Tuning a minibinder against an Actinomycetospora cyclase

The target is a cyclase, or possibly one domain of it, from an unclassified Actinomycetospora. Its binding site is built from helices and neighbouring loops, and the binder is a 93-residue helical miniprotein. All structures and binding effects here are computed predictions, not measurements, and may be mistaken.

Target sequence: MARLLIEHRVADYERWLQAFDSDLNADGTDGDEFRRKLGVRRYHVMRGADDPNLVLIDMEYDSPQQAEAHLDTMRGIWGQVEGKVIFGPQGRVVETTREREL

Starting binder: EDLEELVEEIIEEIDEFLDEQIEIFEELGEEYGEDEEVQEFIEAVIESYEDMKEQVESYSDPNSLQLVFQAFKQIIAFFYVALDFLIEEIEER

Folding the sequences together gives this model.
């Protein structure tokens, strides 16, 4: 199991979230269909407690190959939209090496 | 052979979609044609669509084409959001 961790700032969180959810499908489907096709099993979208325009995203995949492929796609997207809606995007693929319930 | 026909059909579908988006943004540019910042943004967006059309010609795998098509749709959704911000900023001044 692998994870993609993403961090960036946004100009307006609510509008960013609308675009994050959208993939311009006429049948009313959303960006989650795209994420499922890339192998995303579960994700969290989080915003900074002290900075509501700071966004963190944690996406889970079955394999690191799927996470790397998605990161490559995200970098292409970021190259087109940085400076307008998204600022300072960074991403990294990680693996969970320790997990506990307390 | 069937694979090559499928690739060509998908590329054609992407080209038609991007041509539609170009037309939409050209019409938006005409609507806001007096604002220099809006015009510069729309020109950059249309240039990006032209680059996307060139990019798809290099793919020979249907699955890769479908993935890049979806990535283009996400990028375009962000372009609409960015334009809305720009217009609102101008109207608030």
């Amino acid at each position: 199991m692998a994870r993609l961790l993403i961090e960036h700032r946004v100009a307006d969180y609510e509008r960013w979230l609308q675009a994050f959810d959208s993939d311009l499908n006429a049948d009313g489907t959303d960006g989650d269909e795209f994420r499922r096709k890339l192998g995303v099993r579960r994700y969290h979208v989080m915003r900074g407690a002290d900075d509501p325009n700071l966004v963190l995203i944690d996406m889970e995949y079955d394999s690191p190959q799927q996470a790397e492929a998605h990161l490559d796609t995200m970098r292409g997207i970021w190259g087109q939209v940085e400076g307008k809606v998204i600022f300072g995007p960074q991403g990294r693929v990680v693996e969970t090496t320790r997990e506990r319930e307390l | 052979e069937d694979l090559e026909e499928l690739v060509e059909e998908i590329i054609e579908e992407i080209d038609e979609f991007l041509d539609e988006q170009i037309e939409i943004f050209e019409e938006l540019g005409e609507e806001y044609g007096e604002d220099e910042e809006v015009q510069e943004f729309i020109e950059a967006v249309i240039e990006s669509y032209e680059d996307m059309k060139e990019q798809v010609e290099s793919y020979s795998d249907p699955n890769s084409l479908q993935l890049v098509f979806q990535a283009f749709k996400q990028i375009i959704a962000f372009f609409y959001v960015a334009l809305d911000f720009l217009i609102e900023e101008i109207e608030e001044r």

The site combines nonpolar target residues, including Ala19, Leu24, Phe34, Ile77, Val81, Val85 and Ile86, with polar ones such as Arg15, Asp23, Lys37, Gln80 and Lys84. The binder meets it mainly with helix 3, assisted by helix 2. Each trial makes substitutions in the best design so far, initially the starting binder, and is compared with that design.

Trial 1 is Ser48→Val + Ala77→Glu, and computed binding stays about the same. On helix 2, valine gives up serine's hydrogen bond to target Gln80 and simply rests against it. On helix 3, glutamate reaches beyond target Ala19 to Ser22 and Leu24. The extra reach brings no net benefit, and neither substitution is kept.

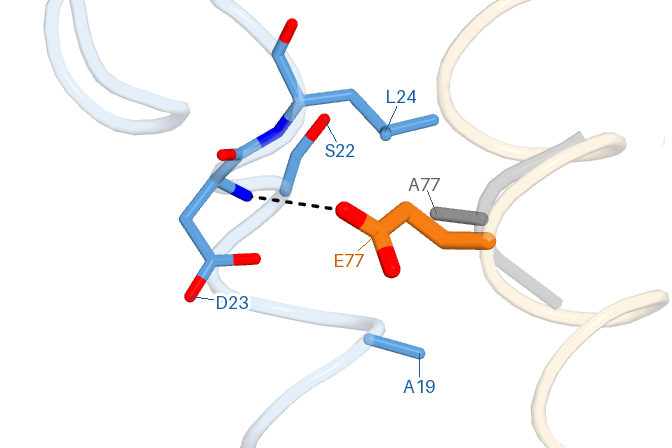
Ala77→Glu near target Ala19, Ser22, Asp23 and Leu24, with the old side chain gray, the new one orange and target residues blue. In every panel, a dashed line is a polar contact in that particular model; the text counts only contacts that most of the models share.

Trial 2, Ala44→Tyr + Val68→His + Gln70→His, is expected to help. Ala44 on helix 2 has no lasting contact, whereas tyrosine is long enough to hydrogen bond to the backbone of target Gln80. His70 lies against target Phe34 as glutamine did, and position 68 stays off the interface. The new bond is a plausible reason, though the substitutions are not tested separately. All three carry forward.

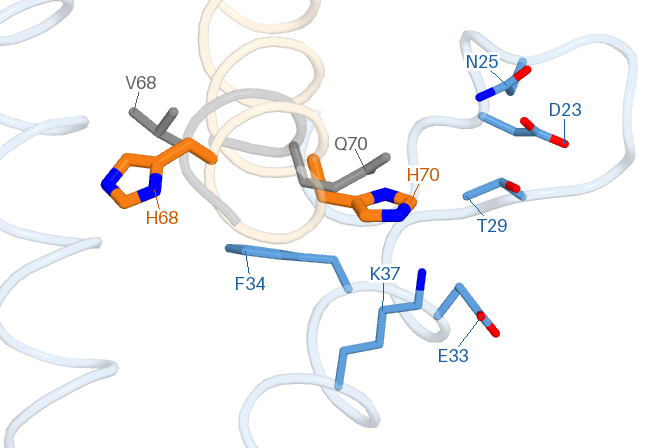
Gln70→His and Val68→His, with target Asp23, Glu33, Phe34 and Lys37.

In trial 3, Phe78→Leu leaves computed binding essentially level. The phenylalanine, midway along the helix 3 interface, touches target Trp16, Ala19, Ile77, Val81, Val85 and Ile86. Leucine retains only Ala19, Val81 and Ile86, which suggests that this nonpolar patch does not need a whole aromatic ring. Phe78 stays for now.

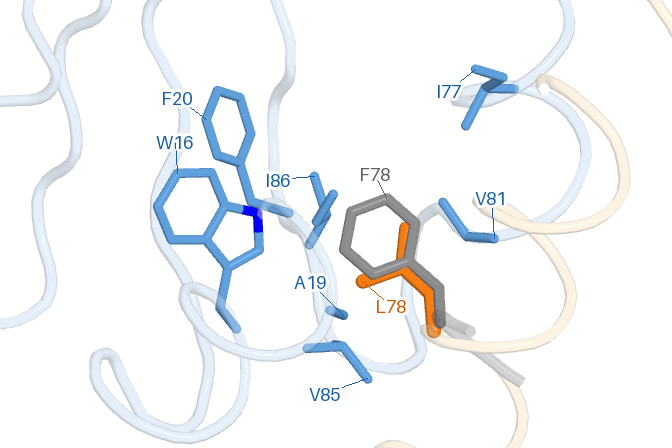
Phe78→Leu among target Trp16, Ala19, Ile77, Val81, Val85 and Ile86.

Trial 4 tries Val81→Glu + Glu88→Asp, with no clear effect on computed binding. Glu81 still touches target Arg15 but exchanges Val85 for Gln18 and Ala19. The shorter Asp88 preserves the salt bridge to Arg15, and binder Asp84 forms another. More acid around this arginine apparently adds little, and the pair is dropped.

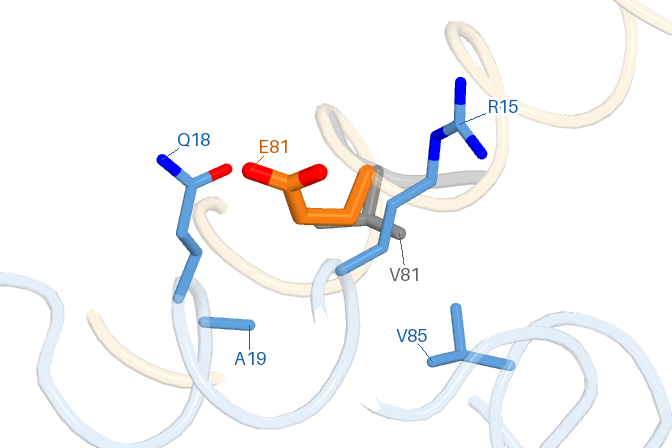
Val81→Glu beside target Arg15, Gln18, Ala19 and Val85.

Phe78→Met + Phe79→Leu, in trial 5, is expected to be neutral. Methionine reaches only target Val81 and Val85, while Leu79 leaves Gln80 and Val81 and just grazes Lys84. Binder Ser48 loses its bond to Gln80, and binder Phe17 picks up target Leu24. The contacts do not explain why so much lost packing costs so little. Neither change is retained.

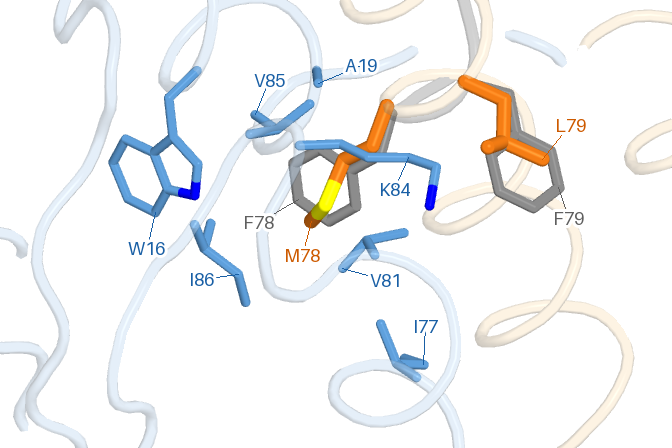
Phe78→Met and Phe79→Leu, with target Trp16, Val81, Lys84 and Val85.

With Lys73→Leu + Gln74→His in trial 6, computed binding goes down. Leucine, like the lysine in this design, only brushes target Leu24 and Asn25, and His74 touches Phe34 in place of Ile77. Removing a positive charge near target Asp23, or stiffening position 74 with a ring, could be responsible. Both are discarded.

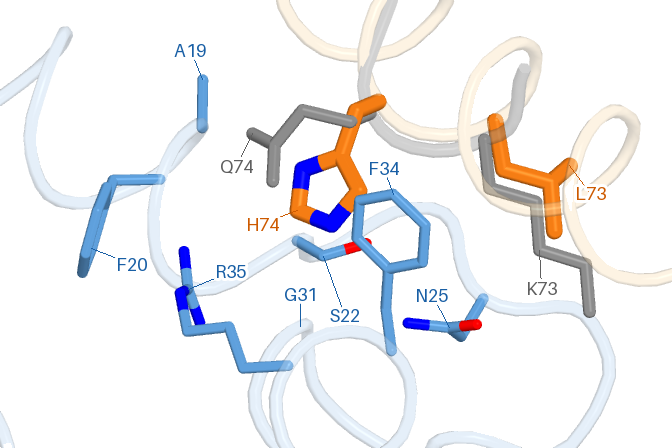
Gln74→His and Lys73→Leu near target Ser22, Asn25 and Phe34.

Trial 7 combines Ala77→Glu + Val81→Tyr and is expected to hurt. Glu77 again extends to target Ser22 and Leu24, now hydrogen bonding to Ser22. Tyr81 keeps valine's contacts with target Arg15 and Val85, adds Trp16 and bonds to the backbone of Asp12. These added contacts do not account for the decline, although two larger side chains a turn apart might crowd the interface. The pair is not kept.

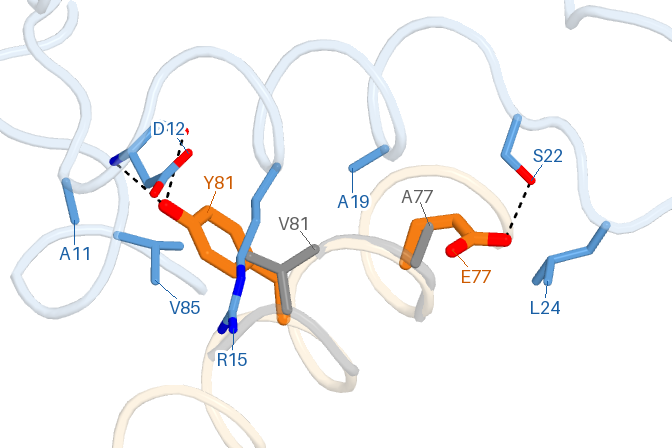
Val81→Tyr and Ala77→Glu, with target Asp12, Arg15, Ser22 and Val85.

Computed binding goes down in trial 8, Ala77→Gly + Phe78→Leu. Glycine hardly reaches target Ala19, Leu78 holds only Val81 and Val85, and binder Ser48, Ile75 and Phe79 all lose target Gln80. Since Leu78 alone is neutral, suspicion falls on glycine, which removes a packing methyl group and tends to loosen helices. Both are set aside.

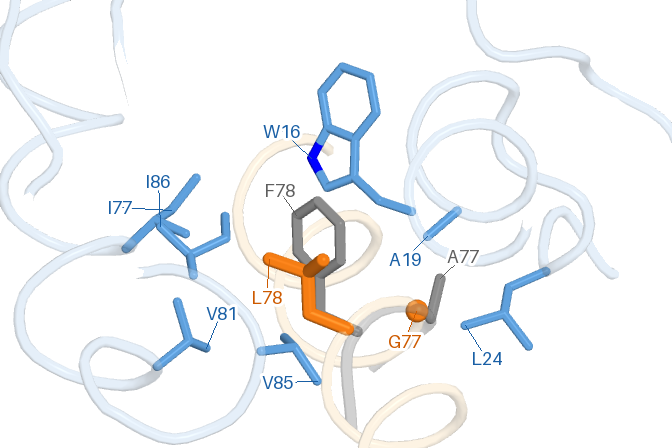
Phe78→Leu and Ala77→Gly near target Ala19, Leu24, Val81 and Val85.

Trial 9, Gln74→Tyr + Ile75→His, is expected to hurt. Tyr74 keeps target Ile77, adds Phe20 and Phe34, and hydrogen bonds to Arg35. His75 retains isoleucine's partners and bonds to the backbone of Ile77. However, binder Ser48 loses target Gln80 and binder Phe78 loses Ile86, so the rings may be unsettling the surrounding fit. Neither goes forward.

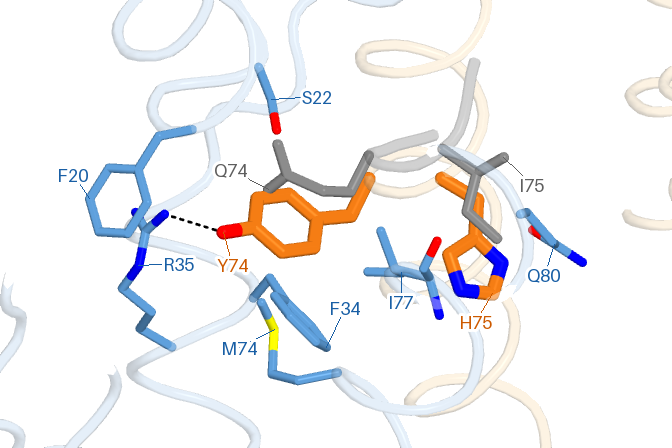
Gln74→Tyr and Ile75→His, with target Phe34, Arg35, Ile77 and Gln80.

For trial 10, Phe78→Leu + Glu88→Asp, computed binding barely moves. Leucine again settles on target Ala19, Val81 and Ile86, and aspartate maintains the Arg15 salt bridge, while binder Leu67 slips off target Leu38. Either acid seems adequate at position 88. The best design so far is unchanged.

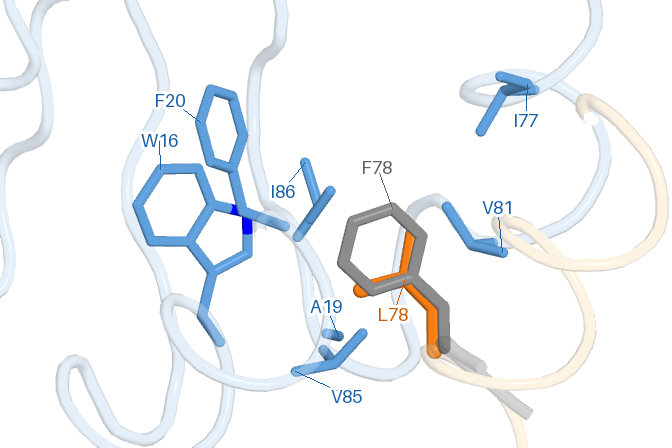
Phe78→Leu beside target Ala19, Val81 and Ile86.

Trial 11 makes Phe85→Leu, and computed binding goes up. In the best design so far, this phenylalanine late in helix 3 only skims target Arg15. Leucine packs against it, and binder Tyr80 gains target Leu24. The smaller side chain probably fits better along the arginine's hydrocarbon stem. This lone substitution earns the credit and is kept.

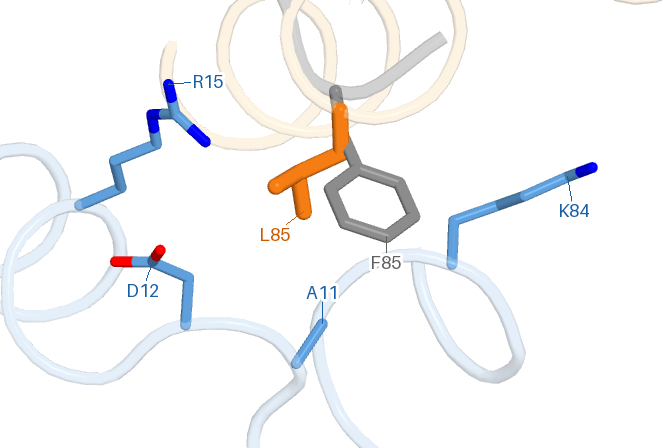
Phe85→Leu near target Ala11, Asp12 and Arg15.

Phe78→Leu + Leu83→Ile is expected to help in trial 12. Leu78 gives up target Trp16 and Ile77 but holds Ala19, Val81 and Ile86, and position 83 has no stable target contact either way. Binder Leu85 gains target Asp12, while Tyr80 loses Leu24. Because Leu78 was neutral earlier, the benefit may depend on Ile83 or on Leu85 now being present; the contacts cannot settle it. Both are adopted.

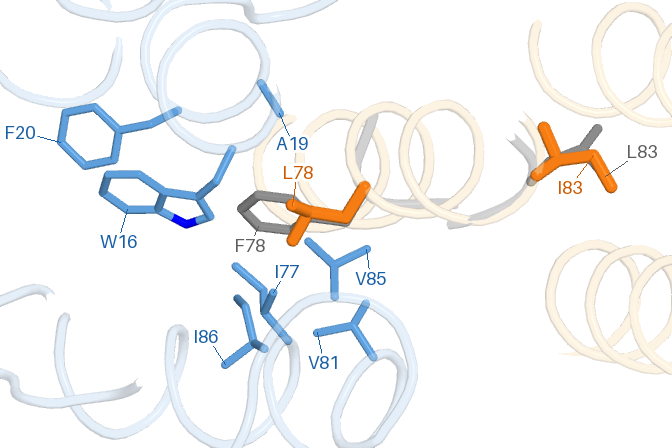
Phe78→Leu and Leu83→Ile, with target Trp16, Ala19, Val81 and Ile86.

In trial 13, Gln66→Asp + Glu92→Ser, computed binding goes up. Early in helix 3, Gln66 scarcely touches target Phe34, whereas aspartate forms a salt bridge with Lys37. Binder His70 also gains a hydrogen bond to Lys37, and binder Leu67 and Gln74 close onto Phe34. Position 92 stays clear of the target, so the charge pair is the likelier cause, though it is not isolated. Both carry forward.

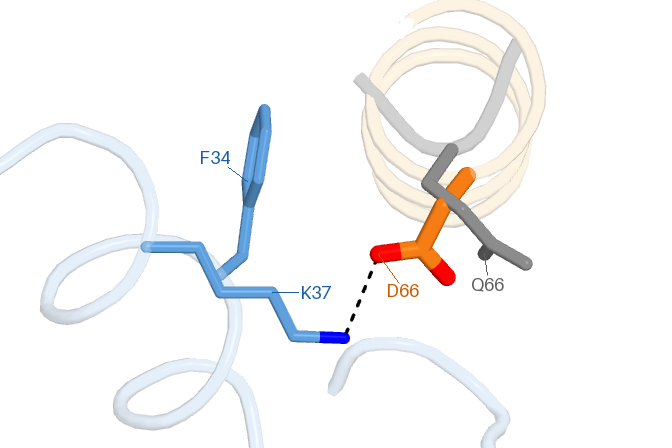
Gln66→Asp beside target Phe34 and Lys37.

Trial 14 is His70→Glu, which is expected to hurt. Histidine hydrogen bonds to target Asp23 and Lys37 and lies against Glu33 and Phe34. Glutamate keeps Phe34 and makes a salt bridge with Lys37, but loses both acidic partners, and binder Tyr44 loses target Lys84. A negative charge is probably unwelcome so near Asp23 and Glu33. His70 remains.

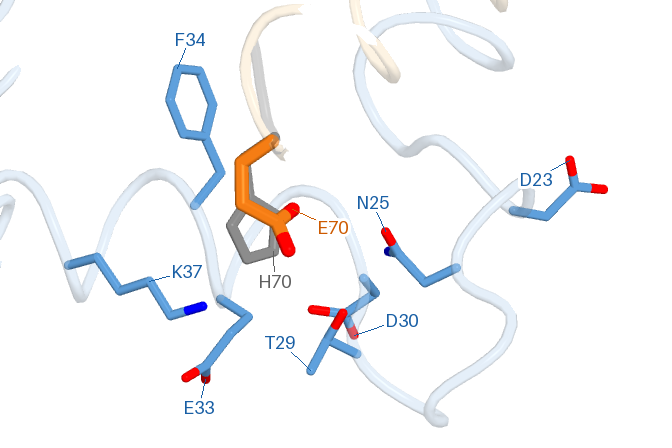
His70→Glu among target Asp23, Glu33, Phe34 and Lys37.

Trial 15 brings Gln74→Asn + Leu78→Gln, and computed binding goes down. The shorter Asn74 keeps target Ile77 but loses Phe34. Gln78 holds Val81 without Ala19 or Ile86, and binder Phe79 loses target Val81. A polar amide plausibly suits this greasy patch poorly, though the shortening at 74 may contribute. Neither is kept.

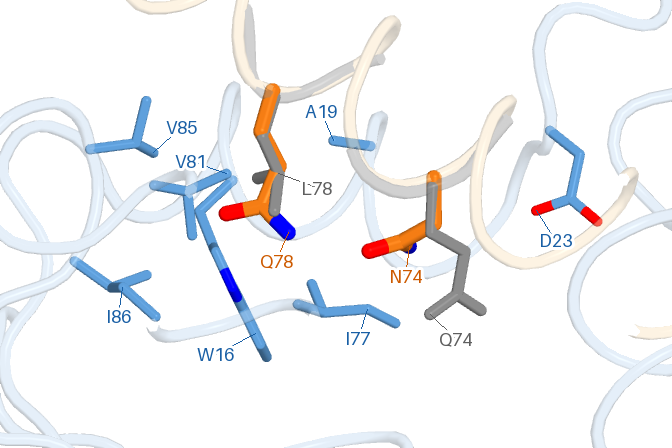
Leu78→Gln and Gln74→Asn near target Ala19, Ile77, Val81 and Ile86.

Tyr44→Arg + Leu67→Asp + Val81→Ile, in trial 16, is expected to hurt a great deal. Arg44 loses tyrosine's hydrogen bonds to target Gln80 and its packing on Gln80 and Lys84. Asp67 trades target Phe34 for a salt bridge with Lys37, which no longer bonds to binder His70. Ile81 keeps valine's partners, but binder Ala77 and Leu78 lose target Ala19. A new salt bridge from binder Glu37 to target Lys84 does not rescue it. The damage looks widely spread, and all three are dropped.

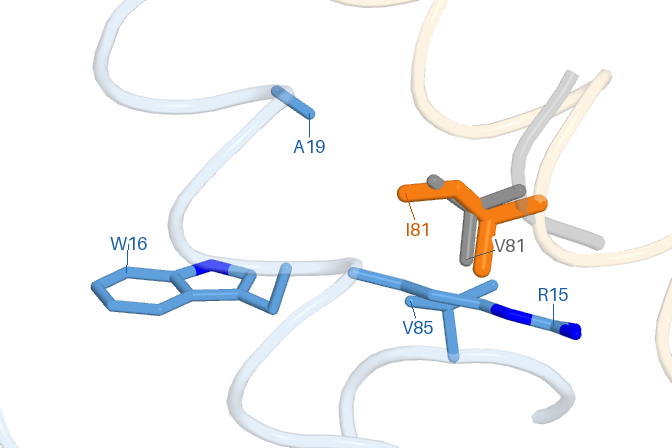
Val81→Ile beside target Arg15, Trp16, Ala19 and Val85.

Computed binding goes down with trial 17, Phe41→Lys + Leu67→Val + Ala71→Val. On helix 2, Lys41 largely loses the ring's contact with target Lys84 and puts like charges near each other. The shorter Val67 hardly reaches target Phe34, while Val71 touches Ile77 as alanine did. Thinner packing at both ends of the site is a reasonable explanation. None is retained.

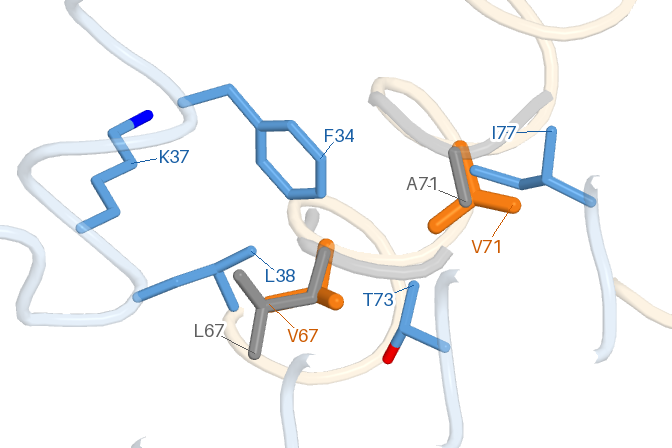
Ala71→Val and Leu67→Val, with target Phe34, Lys37, Leu38 and Ile77.

Trial 18, Phe41→Tyr + Tyr80→Asn, is expected to help. Tyr41 keeps a ring against target Lys84, and position 80 only grazes target Leu24 before and after. Binder Glu37 gains a salt bridge with Lys84 and binder Ile75 gains target Val81, while Tyr44 loses Lys84 and Ser48 loses its Gln80 bond. The benefit may come from this rearrangement, but cannot be assigned to either substitution. Both are kept.

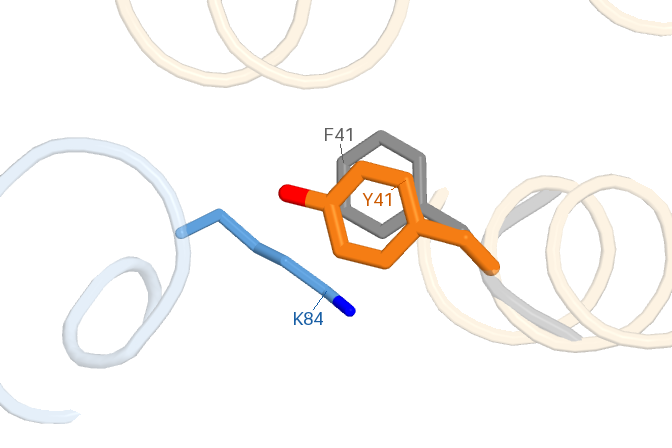
Phe41→Tyr beside target Lys84.

In trial 19, Ile75→Val leaves computed binding about where it was. Valine touches the same target Ile77, Gln80 and Val81, so isoleucine's extra carbon appears dispensable. Ile75 stays.

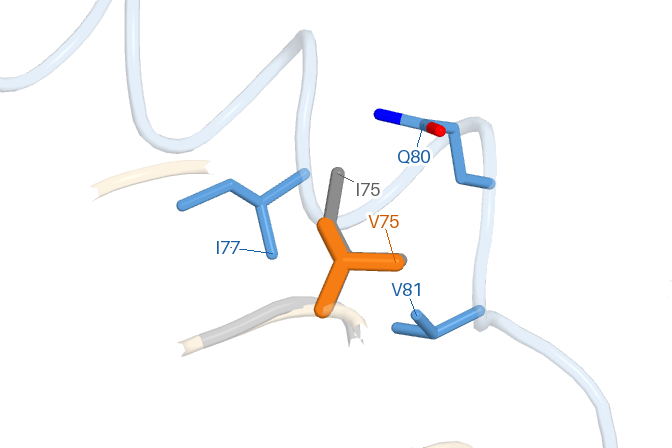
Ile75→Val near target Ile77, Gln80 and Val81.

The best design overall comes from trial 18. It carries Phe41→Tyr + Ala44→Tyr + Gln66→Asp + Val68→His + Gln70→His + Phe78→Leu + Tyr80→Asn + Leu83→Ile + Phe85→Leu + Glu92→Ser. Its computed binding is far better than the starting binder's, and its interface is predicted with confidence.

Final binder: EDLEELVEEIIEEIDEFLDEQIEIFEELGEEYGEDEEVQEYIEYVIESYEDMKEQVESYSDPNSLDLHFHAFKQIIALFNVAIDLLIEEIESR

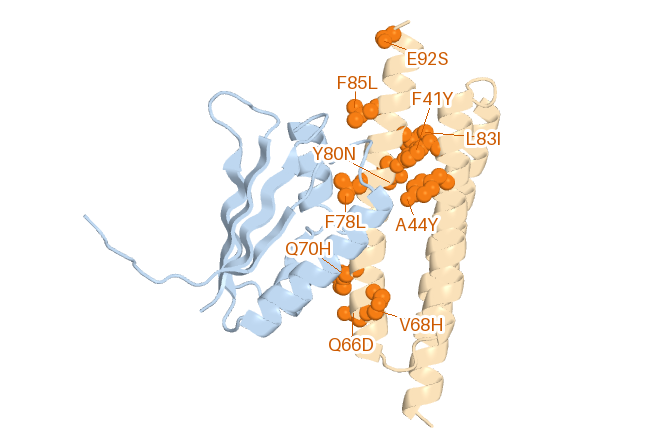
The whole final complex, with the target pale blue, the binder pale orange and side chains that differ from the start as orange spheres.

For this target, the predictions favor a helix with modest nonpolar side chains at its centre: binder Ile or Val at 75, Ala77, Leu78 and Val81, which with Phe79 cover target Ala19, Ile77, Val81, Val85 and Ile86. At one end, target Arg15 suits binder Leu85 and an acid at 88. At the other, target Phe34 and Lys37 suit binder Asp66, Leu67, His70 and Gln74, with Lys73 facing the target's Asp23 to Asn25 loop. On helix 2, the favored design sets Tyr41 and Glu37 against target Lys84 and bonds Tyr44 to the backbone of target Gln80.

The clearest thing to avoid is glutamate at binder position 70. With less certainty, since they are tested only in combinations, the predictions also disfavor positive charges at 41 and 44, shorter side chains at 67, rings at 74, glycine at 77, glutamine at 78 and tyrosine at 81. Extra hydrogen bonds or salt bridges do not reliably raise computed binding here, especially when the surrounding packing suffers.